The target was a DUF6907 domain-containing protein from Streptomyces huasconensis, possibly a single domain of it.

Its site spanned strands, loops and a helical stretch, and combined many acidic side chains with exposed aromatic rings and a few arginines. All structures and outcomes described here were computed, and none was measured experimentally.

Target sequence: MSTLATPEPPVSPARGTRLVPTRIGTWSRSQIAYIQCPIWCTEDHADSPSALEDISHYGEPDGMAVPSFLGDNDAHYSWWARIECDPSSDDERMSAAHLIVGDESTFEARITVEMADQLADDLIAFATAVRDMARVARVANEADAG

Starting binder, a 64-residue minibinder with three helices: GEKMGLKQLRKALKHLARKLVRLDPSLKEYAHAAEREFDEANQEQRVEIIERLEEAVAAVRAAQ

Predicted starting complex, target first:
């Protein structure tokens, strides 16, 4: 038996991924290896060690704040979302790219791409409703001012 | 289906650590220290570390 490793052919990353350095192991014993990381992932996989089965991918979060003129009475509400996947999960909904949607409290929801499309439609409808409510309020205030 | 096992505890740890750093980036080393402590901990200690991170997240939110 030969114990010499033969050279592997060059590995090209799958479409939509890049090869990134990743710290595999524990804080006391880790090594750098290269993994396929989705283009949307912003995680620095070399920053802290992880067991291979614990590596997950996280997109840059985006969101919005809701201000209140009553000061910080219940604080600003923020809603945020990001793309996530856990490649080692036995649950295909978790291993597929999906979204986490949350607020600044304990609300967090995991939604599929299809559910996210429906949520986006609902948010657009809600934004239209908010704009309409602001229009109605403005008219009412102008009438009161005389 | 496994019970709350080590993999699930590690996922919870990573989730809370990322949330903490998102809320306050200056807490990155605090989060890393918690991860290092978790690596050396037994099961009971790991649950305690997770609870501590949950409290830290709540405290940071309350201060904002």
């Amino acid at each position: 038996m030969s114990t010499l490793a033969t050279p592997e052919p060059p590995v090209s990353p799958a479409r939509g991924t890049r090869l990134v350095p990743t710290r595999i192991g524990t804080w006391s014993r880790s090594q750098i290896a290269y993994i396929q990381c989705p283009i949307w992932c912003t995680e620095d996989h070399a920053d802290s060690p992880s067991a291979l089965e614990d590596i997950s991918h996280y997109g840059e979060p985006d969101g919005m704040a809701v201000p209140s003129f009553l000061g910080d009475n219940d604080a600003h509400y923020s809603w945020w979302a990001r793309i996530e996947c856990d490649p080692s999960s036995d649950d295909e909904r978790m291993s597929a790219a999906h979204l986490i949607v949350g607020d600044e409290s304990t609300f967090e929801a995991r939604i599929t791409v299809e559910m996210a499309d429906q949520l986006a439609d609902d948010l657009i409808a809600f934004a239209t409703a908010v704009r309409d409510m602001a229009r109605v309020a403005r008219v009412a205030n102008e009438a009161d001012a005389g | 289906g496994e019970k709350m096992g080590l993999k699930q505890l590690r996922k919870a740890l990573k989730h809370l650590a990322r949330k903490l750093v998102r809320l306050d980036p200056s807490l990155k080393e605090y989060a890393h220290a918690a991860e290092r402590e978790f690596d050396e901990a037994n099961q009971e200690q790991r649950v305690e570390i997770i609870e501590r991170l949950e409290e830290a997240v709540a405290a940071v939110r309350a201060a904002q």

The binder's first helix presented mostly basic residues to the site, its second lay against target Trp27, and its third reached the target loop containing Glu104 and Ser105. Each mutant was built from and compared with the current lead, initially the starting binder. All substitutions were in the binder.

## Mutant 1

With Lys7 to Ala, Leu23 to Val, Glu35 to Tyr and Glu40 to Phe, the predicted verdict for binding was impairment. No reliable pose emerged, and the mutant was dropped. Lys7 had hydrogen-bonded to the backbone of target Glu53, which an alanine side chain cannot do, and Glu35 had touched target Trp27 and bonded to Ser48. Leu23 and Glu40 had made little contact.

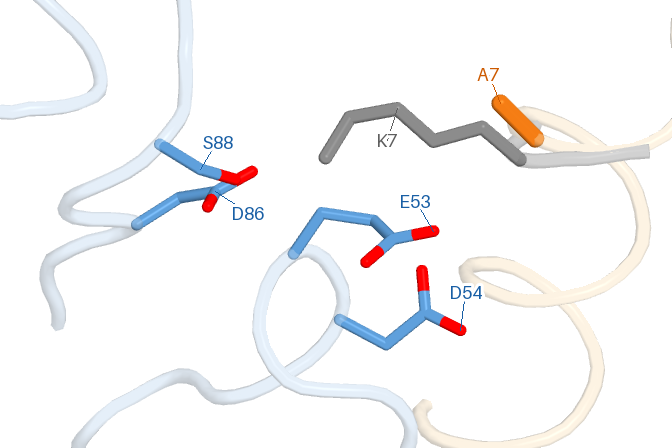
Lys7 to Ala, overlaid on the earlier pose near target Glu53 and Asp86, with the old side chain gray, the new one orange and target residues blue. Here and below, any dashes link polar atoms that lie close in one sampled model; the text follows the consensus of the predictions, so the two can differ.

## Mutant 2

With Lys7 to Arg and Glu35 to Asp, the binder appeared in the model to bind more tightly, and it became the current lead. Arg7 kept the backbone bond to target Glu53 and added a salt bridge to Asp86, plausibly because its longer, forked side chain could span both. Asp35 still rested on target Trp27 and bonded to it in place of Ser48. Either substitution could have contributed.

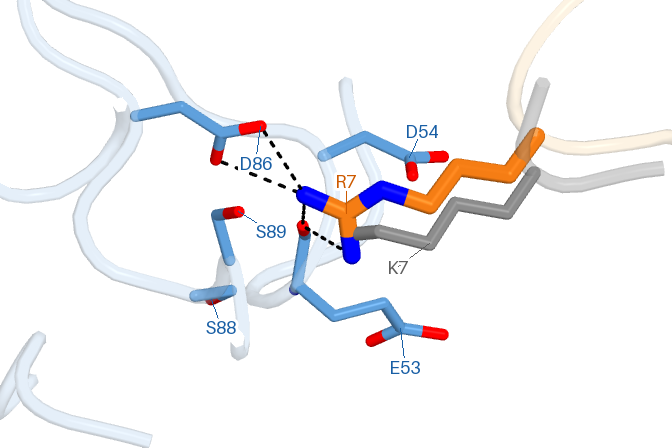
Lys7 to Arg, near target Glu53, Asp54 and Asp86.

## Mutant 3

The computed verdict on Arg10 to Trp and Arg18 to Met was reduced binding. The mutant could not be placed with confidence and was set aside. In the first helix, Arg10 had formed a salt bridge with target Asp54, while Arg18 had paired with Glu43 and leaned on Tyr58, close to the like-charged Arg82. Neither neutral replacement could retain an ion pair.

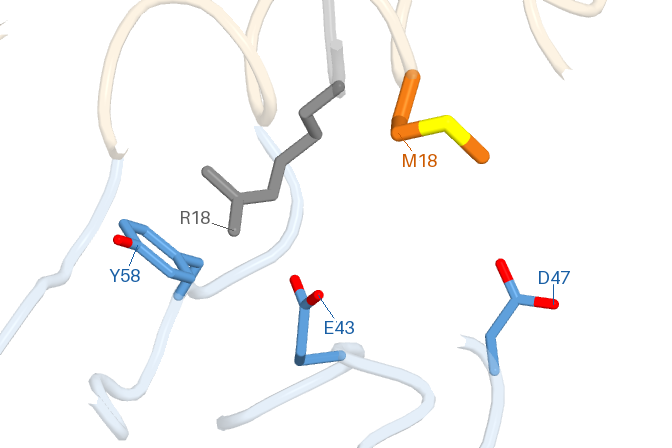
Arg18 to Met, near target Glu43, Asp47 and Tyr58.

## Mutant 4

Per the model, binding moved upward after His15 to Arg and Arg22 to Glu, and both were kept. The old first-helix residues had only grazed the target in the current lead. Glu22 formed a salt bridge with target Arg82, suggesting that this basic spot suited an acid, although the substitution was not tested alone. Arg15 lay near the like-charged target Arg110, so its contacts offered no explanation for the gain.

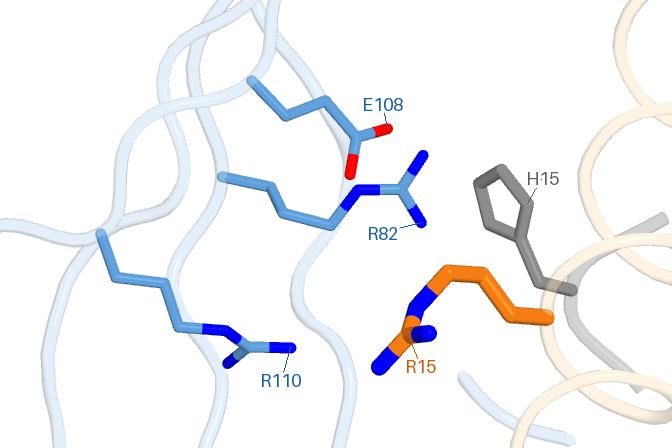
His15 to Arg, near target Arg82, Glu108 and Arg110.

## Mutant 5

When Asp35 to Tyr and Arg61 to Leu were introduced, predicted binding weakened sharply. No dependable pose was found, and neither was kept. Tyrosine put a bulky ring where a small acid had bonded to target Trp27. In the third helix, leucine could not reproduce the hydrogen bond from Arg61 to the backbone of target Ser105.

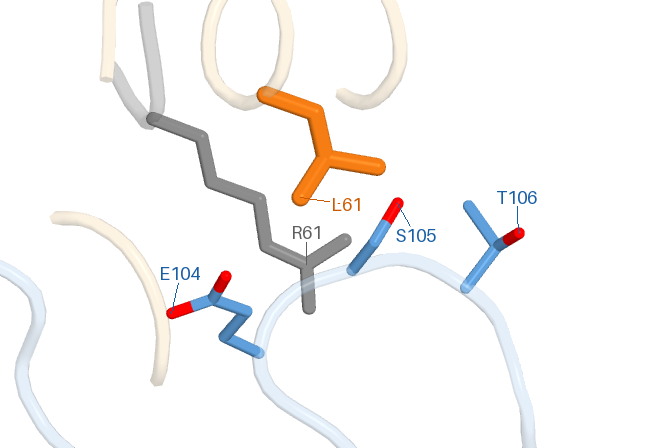
Arg61 to Leu, near target Glu104, Ser105 and Thr106.

## Mutant 6

For Asp39 to Asn, Glu40 to Ala, Arg61 to Leu and Gln64 to Met, the modelled verdict was impairment, and the current lead stood. Asp39 had touched target Thr26 and bonded to the Trp27 backbone, whereas Asn39 only brushed Thr26. Ala40 lost a faint contact with target Ser28, and Leu61 lay against Ser105 without its predecessor's hydrogen bond. The terminal Met64 settled against target His76, evidently too little compensation. Because a pose survived with Leu61, Tyr35 was the likelier reason that Mutant 5 lacked one.

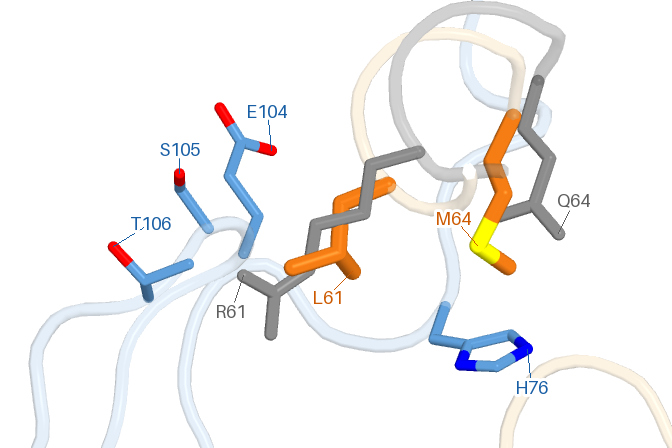
Arg61 to Leu and Gln64 to Met, near target His76, Glu104 and Ser105.

## Mutant 7

With Lys11 to Val, Arg18 to Ile, Lys19 to Met and Asp35 to Glu, the binder was predicted to hold the target more tightly, and it became the current lead. Val11 gave up polar bonds to target Asp54, Ser56 and Asp86 but still nestled against Asp54. Ile18 lay on target Glu43 and Tyr58, losing a salt bridge but also the charge near Arg82. Met19 exchanged an ion pair with target Glu108 for contact with Trp80, and Glu35 restored the bond to Ser48. Binder Arg15 now also rested on target Tyr58 and Glu84. Nonpolar contact seemed to suit the middle of the first helix, though no substitution could be credited individually.

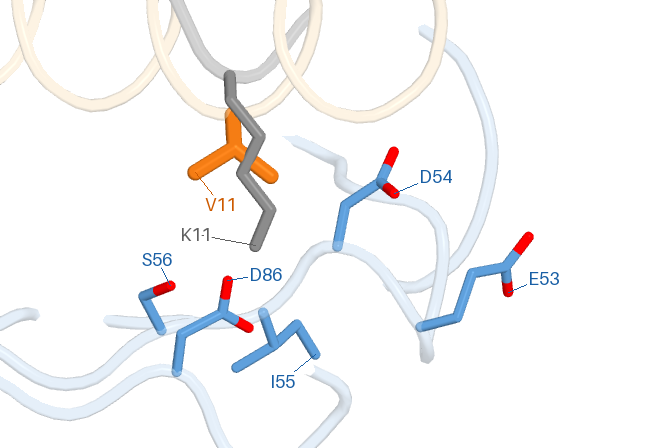
Lys11 to Val, near target Asp54, Ser56 and Asp86.

## Mutant 8

The predicted verdict on Met19 to Pro and Asp39 to Asn was greatly reduced binding. The mutant lacked a trustworthy pose and was discarded. Met19 had covered target Trp80, and Asp39 had bonded to the Trp27 backbone. Proline has no backbone amide hydrogen and probably disrupted the first helix, whereas Asn39 had been compatible with a pose in Mutant 6.

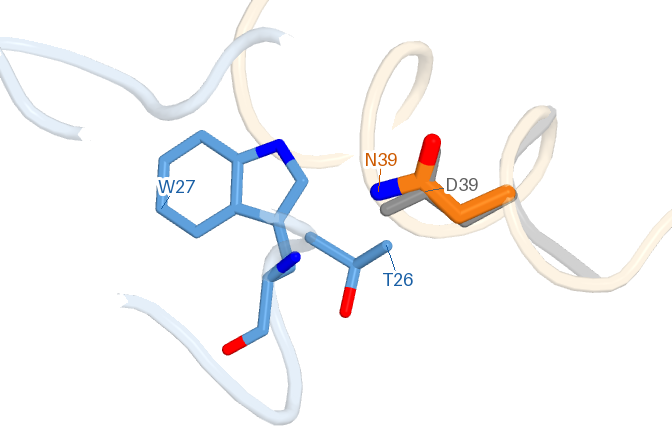
Asp39 to Asn, overlaid on the earlier pose near target Thr26 and Trp27.

## Mutant 9

Per the model, binding fell steeply after Arg10 to Leu, Lys14 to Glu, Glu22 to Val and Arg61 to Lys. No credible pose remained, and none was retained. Arg10 had paired with target Glu53 and Asp54, Glu22 with Arg82, and Lys14 had bonded to Ser48 and the Pro49 backbone. Arg61 had lain along target Trp80, Glu104 and Ser105. Removing those ion pairs while adding an acid near an acidic surface was probably costly.

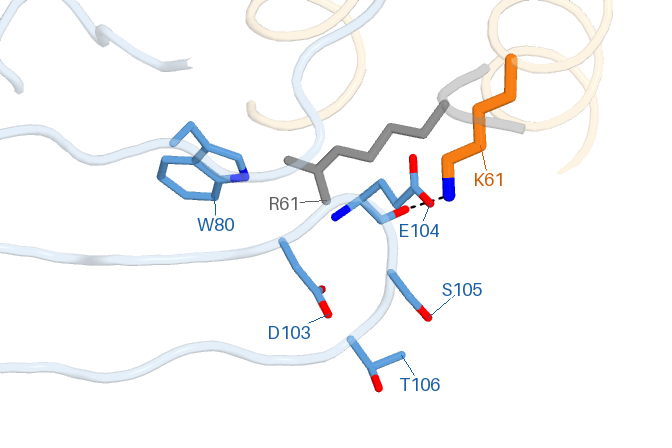
Arg61 to Lys, near target Trp80, Glu104 and Ser105.

## Mutant 10

When Ile18 to Trp and Glu35 to Phe were introduced, computed binding weakened greatly, and the mutant was dropped without a convincing pose. Tryptophan may have been too large for the space Ile18 occupied against target Glu43 and Tyr58. Phenylalanine could not bond to target Ser48 as Glu35 had.

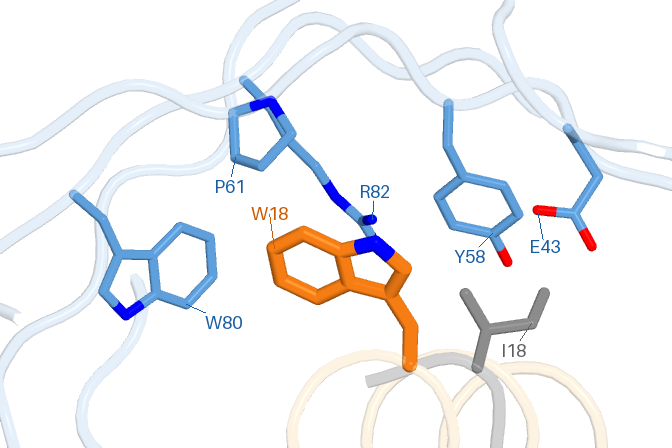
Ile18 to Trp, near target Glu43, Tyr58 and Trp80.

## Mutant 11

For Arg61 to Tyr alone, the predicted verdict was impairment, leaving the current lead in place. Tyr61 still touched target Glu104 and Ser105 but lost the Trp80 contact and the bond to the Ser105 backbone. Arginine's combination of reach and hydrogen-bond donors apparently suited this loop better.

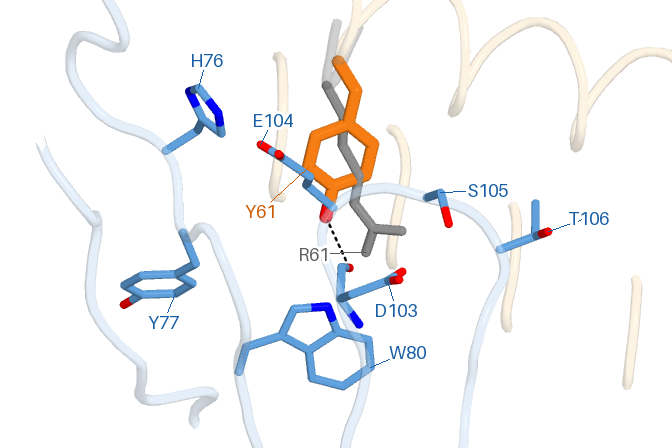
Arg61 to Tyr, near target Trp80, Glu104 and Ser105.

## Mutant 12

With Arg36 to Phe and Asp39 to Arg, the binder appeared in the model to bind far less tightly. It had no reliable pose and was not kept. Both original second-helix residues had engaged target Trp27, Arg36 by resting against it and Asp39 through its backbone. This mutant could not separate their roles.

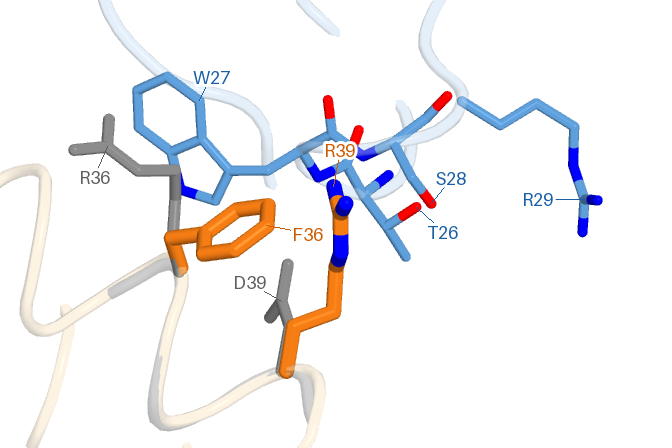
Arg36 to Phe and Asp39 to Arg, overlaid on the earlier pose near target Trp27 and Arg29.

## Mutant 13

The modelled verdict on Arg7 to Asn, Arg15 to His, Met19 to Ala and Arg36 to His was much reduced binding. The pose was uncertain, and the current lead stood. Arg7 had formed salt bridges with target Asp54 and Asp86, and Arg15 with Glu84 and Glu108, while Met19 and Arg36 had touched Trp80 and Trp27, respectively. Every replacement was shorter, so lost reach and lost charge were both plausible causes.

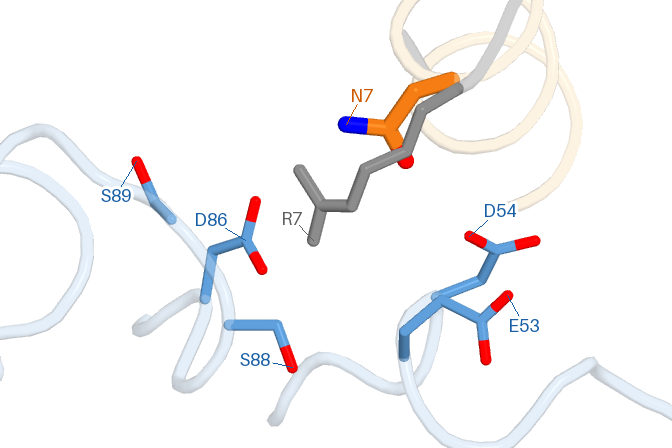
Arg7 to Asn, overlaid on the earlier pose near target Glu53, Asp54 and Asp86.

## Mutant 14

Per the model, binding dropped sharply after Asp39 to Arg alone. No pose could be assigned with confidence, and the substitution was rejected. The Asp39 carboxylate had accepted a hydrogen bond from the backbone of target Trp27, a role that arginine's donor-rich side chain cannot fill. This substitution could by itself have accounted for the result of Mutant 12.

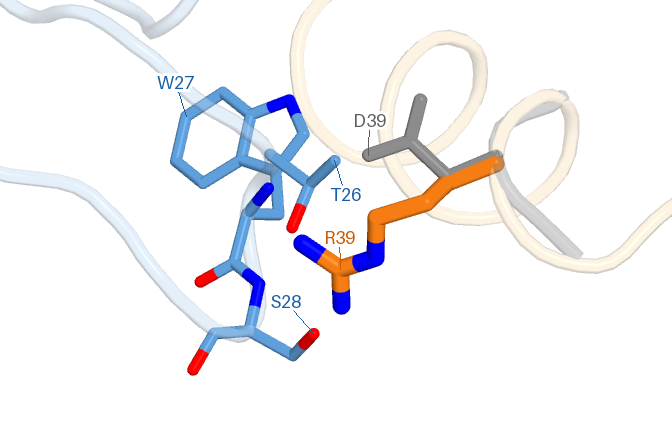
Asp39 to Arg, overlaid on the earlier pose near target Thr26, Trp27 and Ser28.

## Mutant 15

When Arg10 to Leu and Glu35 to Arg were introduced, predicted binding became much weaker, and the mutant was set aside with no dependable pose. Leucine removed the charge that had paired with target Glu53 and Asp54, and arginine reversed the charge beside target Trp27 and Ser48. Both positions had also been altered in earlier unfavorable mutants, though never alone.

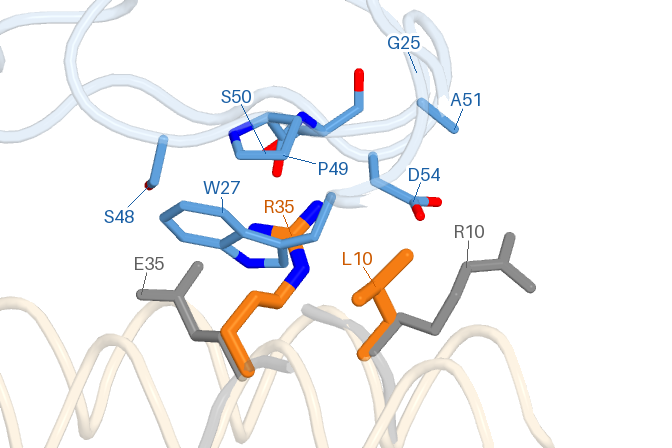
Arg10 to Leu and Glu35 to Arg, near target Trp27, Ser48 and Asp54.

## Mutant 16

For Asp39 to Glu alone, the predicted verdict was improvement, and the substitution was kept. Glu39 preserved the bond to the backbone of target Trp27 and also lay against Thr26 and Trp27. The extra methylene probably added contact while keeping the carboxylate within reach. The gain came even though binder Arg10 lost its salt bridge to target Glu53 and binder Gln64 its contact with His76.

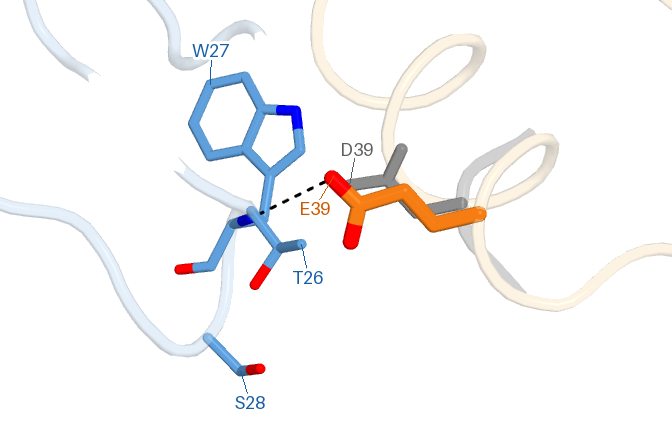
Asp39 to Glu, near target Thr26, Trp27 and Ser28.

## The resulting design

Mutant 16 was the best design overall, with a confidently modelled interface and far better predicted binding than the starting binder. It carried Lys7 to Arg, Lys11 to Val, His15 to Arg, Arg18 to Ile, Lys19 to Met, Arg22 to Glu and Asp39 to Glu.

Final sequence: GEKMGLRQLRVALKRLAIMLVELDPSLKEYAHAAEREFEEANQEQRVEIIERLEEAVAAVRAAQ

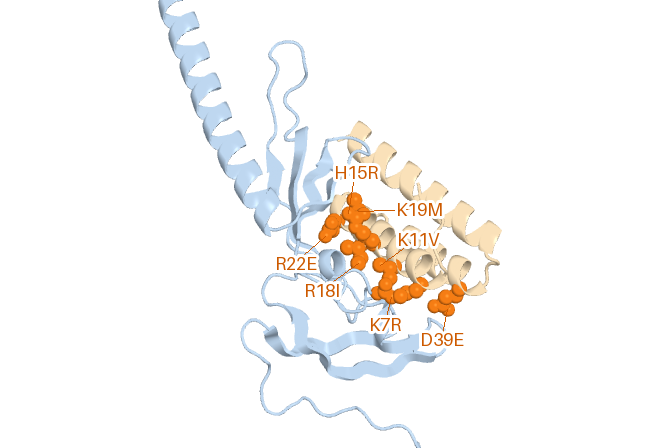
The final complex, with the target pale blue, the binder pale orange and side chains differing from the start shown as orange spheres.

The predictions favored a first helix matched to the target's local chemistry. Arg7 and Arg10 faced the acidic patch around target Asp54 and Asp86, Lys14 bonded to the Ser48 loop, Arg15 paired with Glu84 and Glu108, and Glu22 complemented Arg82. Among them, the nonpolar Val11, Ile18 and Met19 lay against target Asp54, Tyr58 and Trp80, respectively. These preferences were inferred from grouped substitutions.

In the second helix, the favored design surrounded target Trp27 with His32, Glu35, Arg36 and Glu39, while Lys28 paired with target Asp47. Single substitutions gave the clearest evidence, favoring an acid at binder position 39, with glutamate over aspartate, and arginine over tyrosine at position 61 beside target Ser105. The predictions argued against arginine at 39 and, less directly, against uncharged residues at 7 or 10, tryptophan at 18, proline at 19, and aromatic or basic residues at 35.